Scientist: The target is nitrogen regulatory protein P-II from Bacteroidales.

Target sequence: MKLLVVLSIKEYQERVASLLHDAGIKRFSVTDITGYKKKEENLGWFAANASNAKTNSIMLFSFVSKEIADKAITEIDSCNIETNNPFPVHAFVLDVENFSKLI

Starting minibinder sequence: HNEAERRRLAKELAGVLQEVFNAAEEDKGMSEKIKMIKEAGIMLMGNIAKTASPRDLRALIRLSRKLKKAKTEKQSSRIFYKVVAIHMAQ

The predicted pose of the binder on its target:
């Protein structure tokens, strides 16, 4: 079992959800996050920064099989390349060892 | 009382999270996966901090300092999972 974590700007939420669904992910948790990633601008990674130049972002996570996680990563990479996306979708996959309380 | 302490701790956490981001940016040898894990942790902790109790904010401050020092994927993932656990308990 793997934990898939996906980071995206909020504007892409429906596209990302569709992409994950096509990879076989039927259920995932979504949380809003405050973050901003460009170095050349005043970065407000979190609400405690006094900057008004913030980008609304989302984090999606789901517990999936290795095969589904690998497929999702491939589709995200392809989507970023095909669209020449100025705000790339980022994803990473973690191992799940033994958690009885995580779910 | 609790709200004033909560705001003070949230501000302290934001300062440490900025340090985590800056340290990751300065580390030329850090893998992209470790940077993504740290970035995800920073964002999730910042979101939790909006409503977290003082107890949880103290835990997040400690985790953010550990995240700053983390050098391996294993270290970073363990810390990230602890942040996820706090998130799920909200």
């Amino acid at each position: 079992m793997k934990l898939l974590v996906v980071l995206s700007i909020k504007e892409y939420q429906e596209r990302v959800a569709s992409l994950l669904h096509d990879a076989g992910i039927k259920r995932f948790s979504v949380t809003d996050i405050t973050g901003y990633k460009k170095k050349e601008e005043n970065l407000g990674w979190f609400a405690a920064n006094a900057s008004n130049a913030k980008t609304n972002s989302i984090m999606l996570f789901s517990f999936v099989s290795k095969e589904i996680a690998d497929k999702a990563i491939t589709e995200i990479d392809s989507c970023n390349i095909e669209t020449n996306n100025p705000f790339p979708v980022h994803a990473f996959v973690l191992d799940v060892e033994n958690f009885s309380k995580l779910i | 009382h609790n709200e004033a302490e909560r705001r003070r701790l949230a501000k302290e956490l934001a300062g440490v999270l900025q340090e985590v981001f800056n340290a990751a940016e300065e580390d030329k040898g850090m893998s992209e996966k470790i940077k993504m894990i740290k970035e995800a942790g920073i964002m999730l902790m910042g979101n939790i901090a909006k409503t977290a109790s003082p107890r949880d904010l103290r835990a997040l401050i400690r985790l953010s300092r550990k995240l700053k020092k983390a050098k391996t994927e294993k270290q970073s993932s363990r810390i990230f999972y602890k942040v996820v656990a706090i998130h799920m308990a909200q």

Colleague: All structures and binding effects here are computed predictions that only experiments could confirm.

Scientist: How does L17N, in the binder's first helix, fare?

Colleague: It ranks higher than the start and becomes the running best. Leu17 has no stable partner, whereas Asn17 rests against the target's loop residue Tyr36 and hydrogen bonds to it, a plausible benefit of the polar amide. The backbones of binder Met43 and Asn47 also gain hydrogen bonds to target Thr34, although binder His87 and Met88 lose touch with target Phe61.

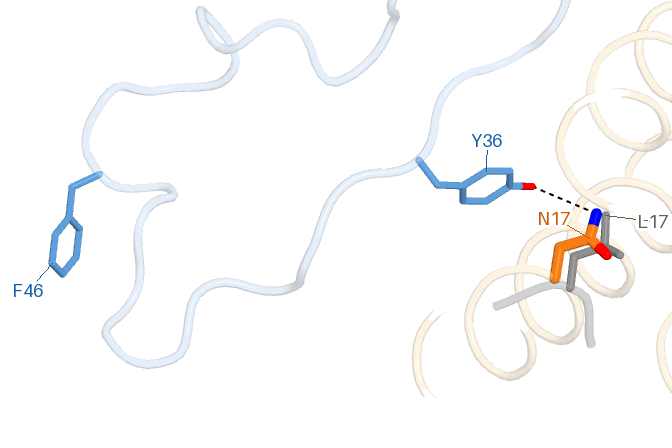
L17N beside target Tyr36 and Phe46, with the old side chain gray, the new one orange and target residues blue. Each close-up shows one of several predicted models, with close polar atoms joined by dashes; the text goes by what most predictions agree on, which may be fewer bonds.

Scientist: What about F21D in helix 1 together with M43W in helix 2?

Colleague: The modelled interface deteriorates. Binder Phe21 lies against target Tyr36 and Lys38, while Asp21 only grazes target Gly44. Binder Trp43 keeps target Ile33 and reaches Leu7 and Tyr36, but loses methionine's backbone hydrogen bond with Thr34. Either the missing ring or the disturbed backbone pairing could be responsible.

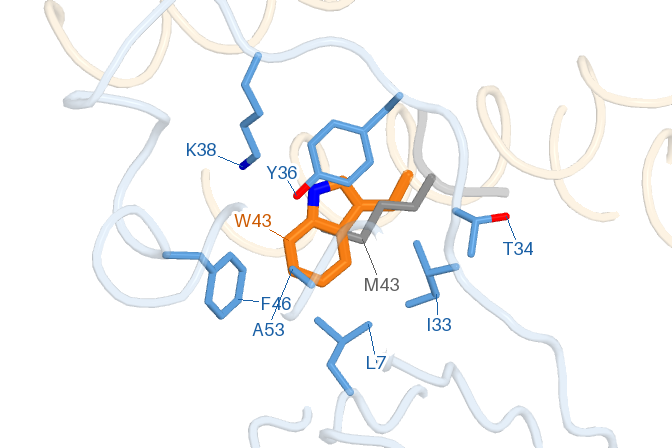
M43W among target residues including Leu7, Ile33, Thr34 and Tyr36.

Scientist: And S77Y, in helix 4?

Colleague: That variant ranks lower. Both side chains touch target Leu94, and tyrosine adds a hydrogen bond to target Glu97. Elsewhere, binder Met36 gains target His90, but the backbone of binder Asn47 loses its bond to target Thr34. Accommodating the large ring may shift the binder slightly.

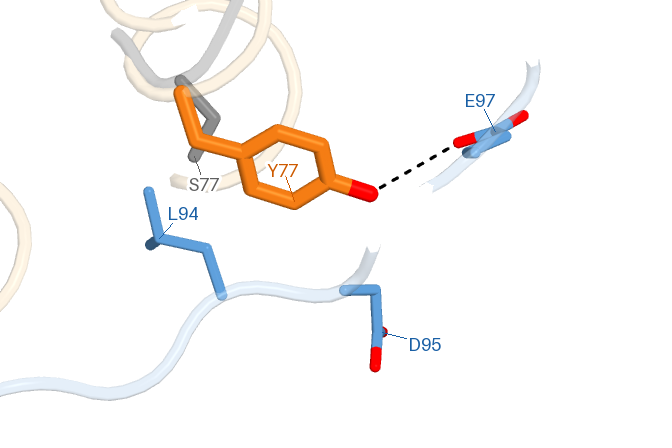
S77Y with target Leu94, Asp95 and Glu97.

Scientist: What happens with E39M in helix 2 plus Y81F in helix 4?

Colleague: The modelled interface improves, and both replacements join L17N in the running best. Binder Glu39 has no lasting contact, while Met39 meets target Trp45. Binder Phe81 gives up tyrosine's hydrogen bond to the target's Asp95 backbone, but keeps Leu3 and Leu94 and lies against Asp95 and Val96. Both changes plausibly suit nonpolar surroundings, though their contributions cannot be separated.

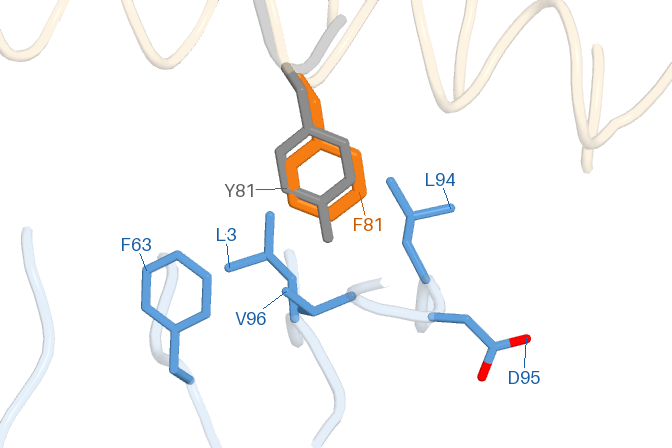
Y81F near target Leu3, Leu94, Asp95 and Val96.

Scientist: How does K74Y, in helix 4, compare?

Colleague: It ranks about level, so the running best keeps Lys74. The lysine only brushes target Glu97, and tyrosine makes fuller contact with it. Laying a ring against this charged loop residue apparently adds little.

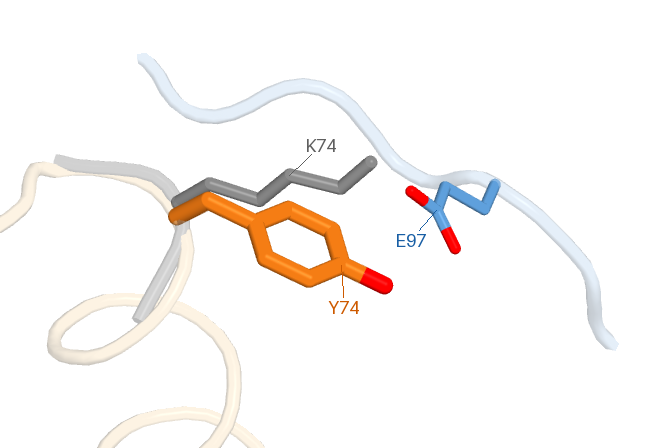
K74Y beside target Glu97.

Scientist: And V84L, farther along that helix?

Colleague: This variant ranks higher and becomes the running best. Binder Val84 hardly reaches Phe61 on a target strand, whereas Leu84 settles against it. Leucine's extra carbon probably provides enough reach to close a hydrophobic gap.

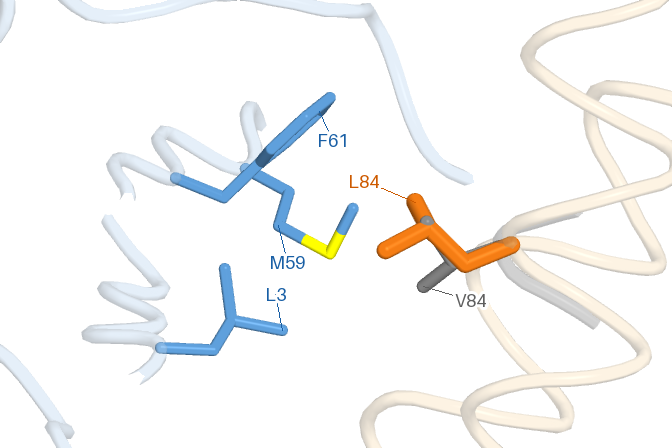
V84L with target Leu3, Met59 and Phe61.

Scientist: What does H87F do, near the end of helix 4?

Colleague: The modelled interface deteriorates. Either ring contacts target Thr31 and Phe61, so the visible losses lie elsewhere. Binder Met43 loses its packing and backbone hydrogen bond with target Thr34, and binder Asn47 no longer rests against target Asp32. The larger, nonpolar ring may disturb how helix 2 sits.

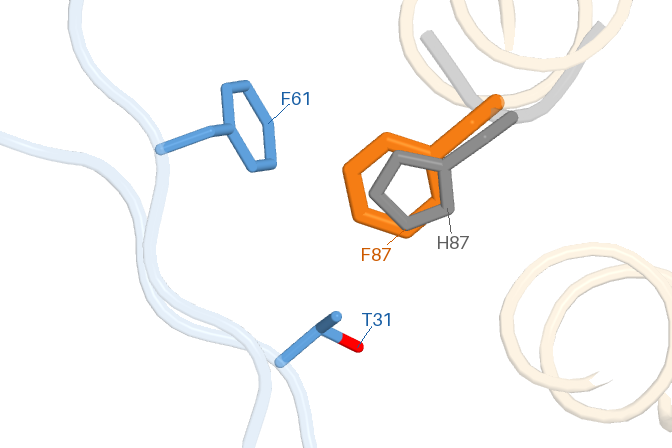
H87F beside target Thr31 and Phe61.

Scientist: Suppose M36H in helix 2 is combined with F80M in helix 4?

Colleague: The pair ranks far lower. Binder His36 retains methionine's contact with target Phe92 and adds Trp45 and His90. Binder Met80 keeps target Met59 and Leu94 but loses Val5, which phenylalanine reaches. Removing that ring or placing a polar histidine among aromatic residues could be costly, but this variant cannot tell us which.

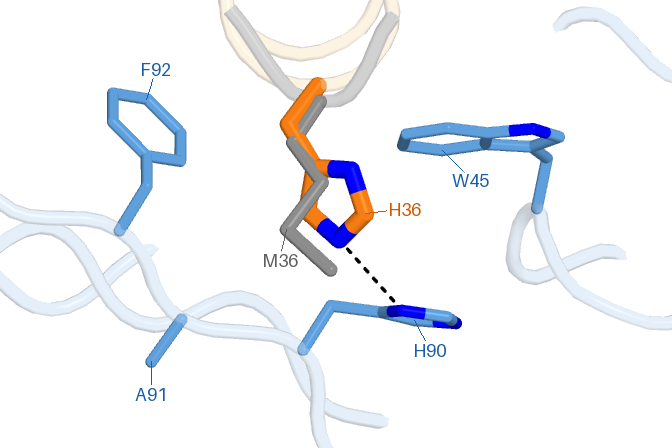
M36H with target Trp45, His90, Ala91 and Phe92.

Scientist: What about N47I, in helix 2?

Colleague: It ranks lower. Binder Asn47 hydrogen bonds to target Thr31 and the Asp32 backbone, and through its own backbone to Thr34. Isoleucine touches target Asp32 and Ile33 but makes none of those bonds. Although binder His87 picks up a bond to Thr31, it loses target Phe61. This stretch of the target seems to prefer a partner that satisfies its polar groups.

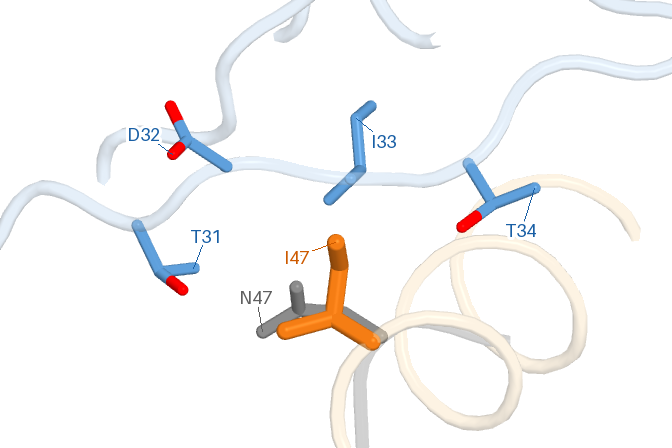
N47I alongside target Thr31, Asp32, Ile33 and Thr34.

Scientist: Back in helix 1, how does N17Y fare?

Colleague: The modelled interface deteriorates. Binder Asn17 sits against target Tyr36, while Tyr17 meets target Gly35 instead. Binder Phe21, Ile42 and Met43 also lose Tyr36, suggesting that the bulky replacement unsettles the whole cluster around that ring.

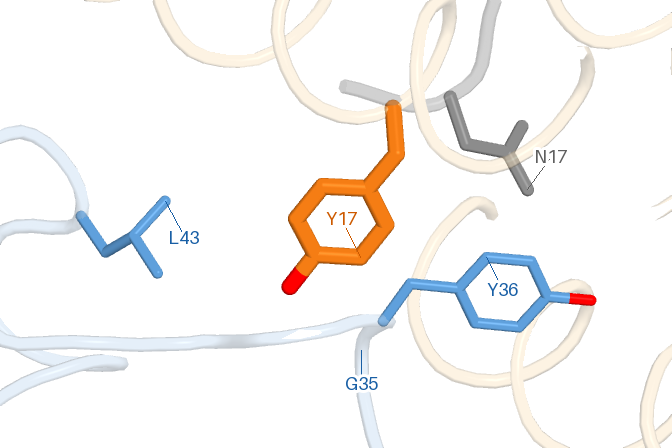
N17Y near target Gly35, Tyr36 and Leu43.

Scientist: And F80Y, in helix 4?

Colleague: That ranks far lower. Both rings touch target Val5, Met59 and Leu94, so the contacts do not explain the drop. One possibility is that the added hydroxyl is buried in a hydrophobic patch, giving up water without finding a hydrogen bond partner.

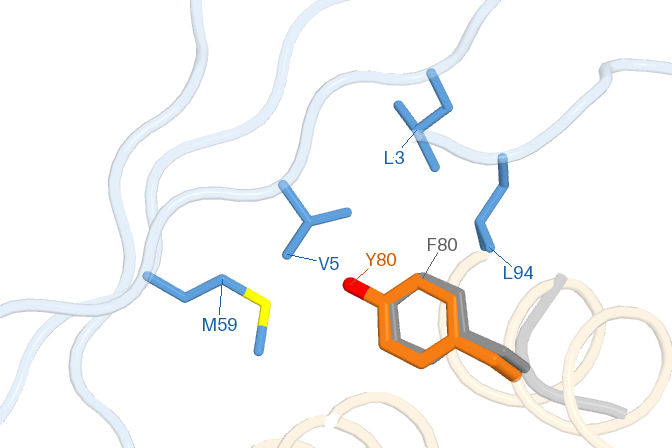
F80Y among target Leu3, Val5, Met59 and Leu94.

Scientist: What comes of N17F in helix 1 with L44I in helix 2?

Colleague: The modelled interface deteriorates sharply. Binder Phe17 still touches target Tyr36, and binder Ile44 still touches target Met59. However, binder Phe21 and Ile42 both lose Tyr36, and Phe21 also loses target Lys37. Gains elsewhere, including binder Met39 against target Phe46, evidently do not compensate. Crowding at the loop is plausible, but either replacement could contribute.

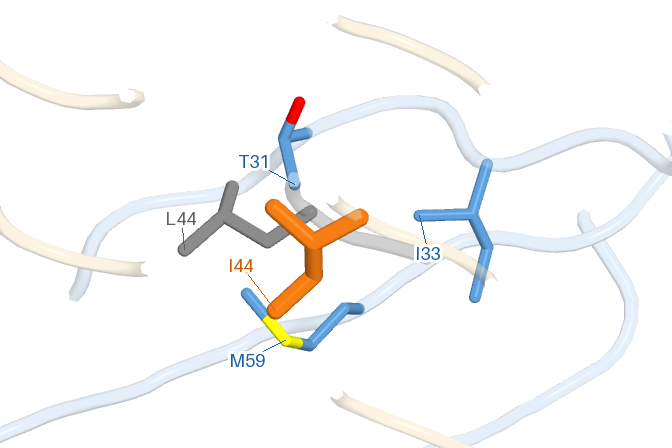
L44I, from the paired variant, with target Thr31, Ile33 and Met59.

Scientist: How about E25Y, in helix 1?

Colleague: It ranks lower. Binder Glu25 leans on target Lys38 and hydrogen bonds to Trp45. Tyrosine keeps Lys38 and reaches target Leu43, but that bond disappears. Binder Met43 also loses target Tyr36 and Trp45, while binder Glu26 gains a salt bridge to Lys38. The Glu25 carboxylate may help hold the target loop around the binder.

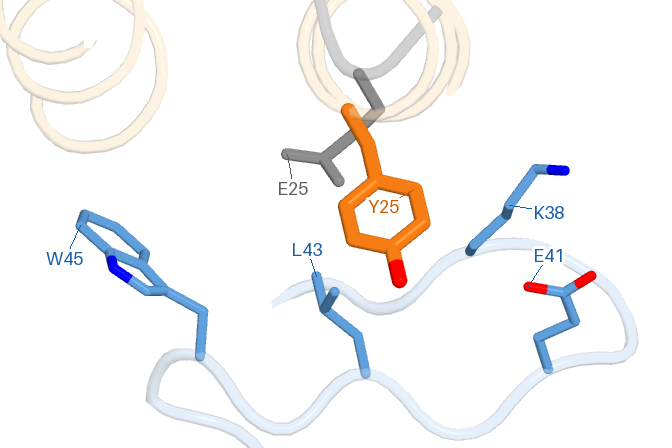
E25Y with target Lys38, Glu41, Leu43 and Trp45.

Scientist: What does L44I do by itself?

Colleague: The variant ranks lower. Binder Leu44 contacts target Met59, and isoleucine adds target Thr31 and Ile33, so having more neighbors is no guarantee of a better fit. Branching close to the backbone may suit this helical site less well. The drop is smaller than with N17F included, which suggests that Phe17 carries its own cost in that pair.

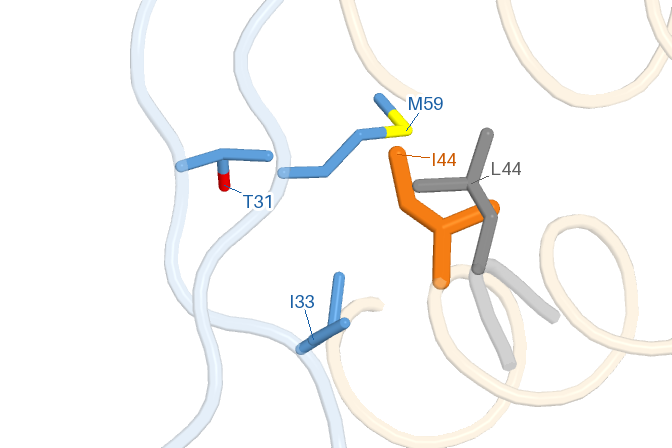
L44I alone, with target Thr31, Ile33 and Met59.

Scientist: And K33I in helix 2 together with L84F in helix 4?

Colleague: The modelled interface deteriorates greatly. Binder position 33 trades a hydrogen bond to the target's Val93 backbone for contact with Phe92. Binder Phe84 keeps target Phe61 and adds Phe63, but binder Ser77, Phe80 and Met43 lose target Leu94, Met59 and Tyr36, respectively. The missing bond, an oversized ring or both may be to blame.

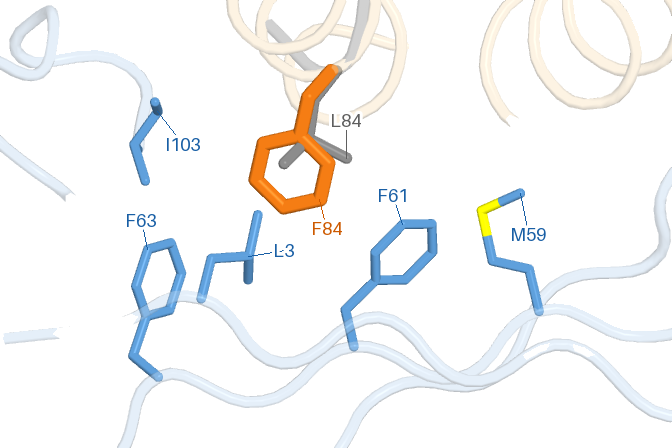
L84F among target residues including Met59, Phe61 and Phe63.

Scientist: What about M43N, in helix 2?

Colleague: It ranks far lower. Binder Asn43 preserves the contacts with target Ile33 and Thr34, including the backbone hydrogen bond, but loses methionine's reach to target Tyr36, Trp45 and Phe46. A short amide probably cannot fill this aromatic pocket as a long, flexible, nonpolar side chain does.

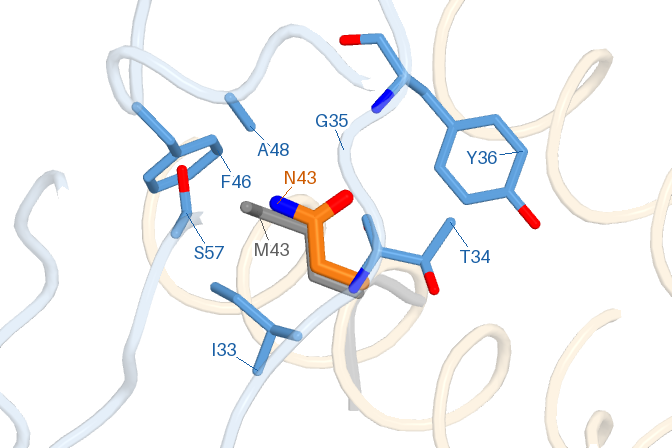
M43N near target residues including Ile33, Thr34, Tyr36 and Phe46.

Scientist: Which design is best overall?

Colleague: The one carrying L17N, E39M, Y81F and V84L, which ranks far higher than the start and has a confidently predicted interface.

Its sequence: HNEAERRRLAKELAGVNQEVFNAAEEDKGMSEKIKMIKMAGIMLMGNIAKTASPRDLRALIRLSRKLKKAKTEKQSSRIFFKVLAIHMAQ

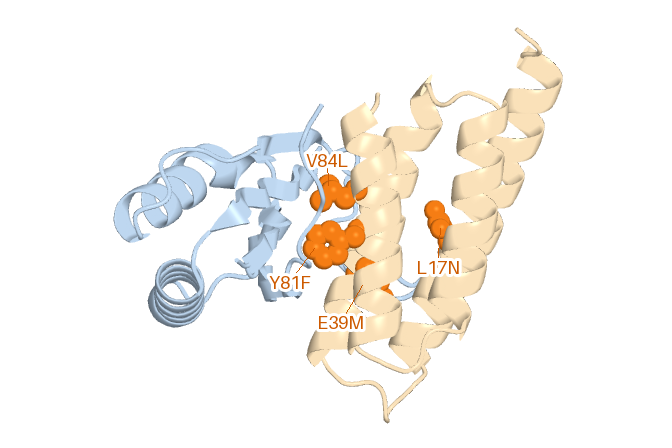
The final complex, with the target pale blue, the binder pale orange and side chains that differ from the start as orange spheres.

Scientist: So what does this target want from a binder?

Colleague: The predictions favor closely fitted nonpolar side chains over the target's strands. Binder Phe80 and Phe81 cover the patch formed by target Leu3, Val5 and Leu94, while binder Leu44 and Leu84 meet target Met59 and Phe61. Binder Met36, Ile37 and Ala40 surround target Phe92.

At the target loop bearing Tyr36 and Trp45, they favor a long, flexible Met43 on the binder, accompanied by Phe21, Met39 and a compact, polar Asn17. Hydrogen bonds from binder Asn47, Glu25 and Lys33 complete the interface, with histidine preferred to phenylalanine at 87. The preferences at binder positions 21, 33, 36, 39 and 81 are less certain, since those change only in pairs.

On the binder, the predictions argue against bulky rings at 17, 25 and 77, a hydroxyl on the ring at 80, a short polar residue at 43, and isoleucine at 44 or 47. An added contact seldom seems worth disturbing the packing around target Tyr36 or the hydrogen bonds along target Thr31 to Thr34.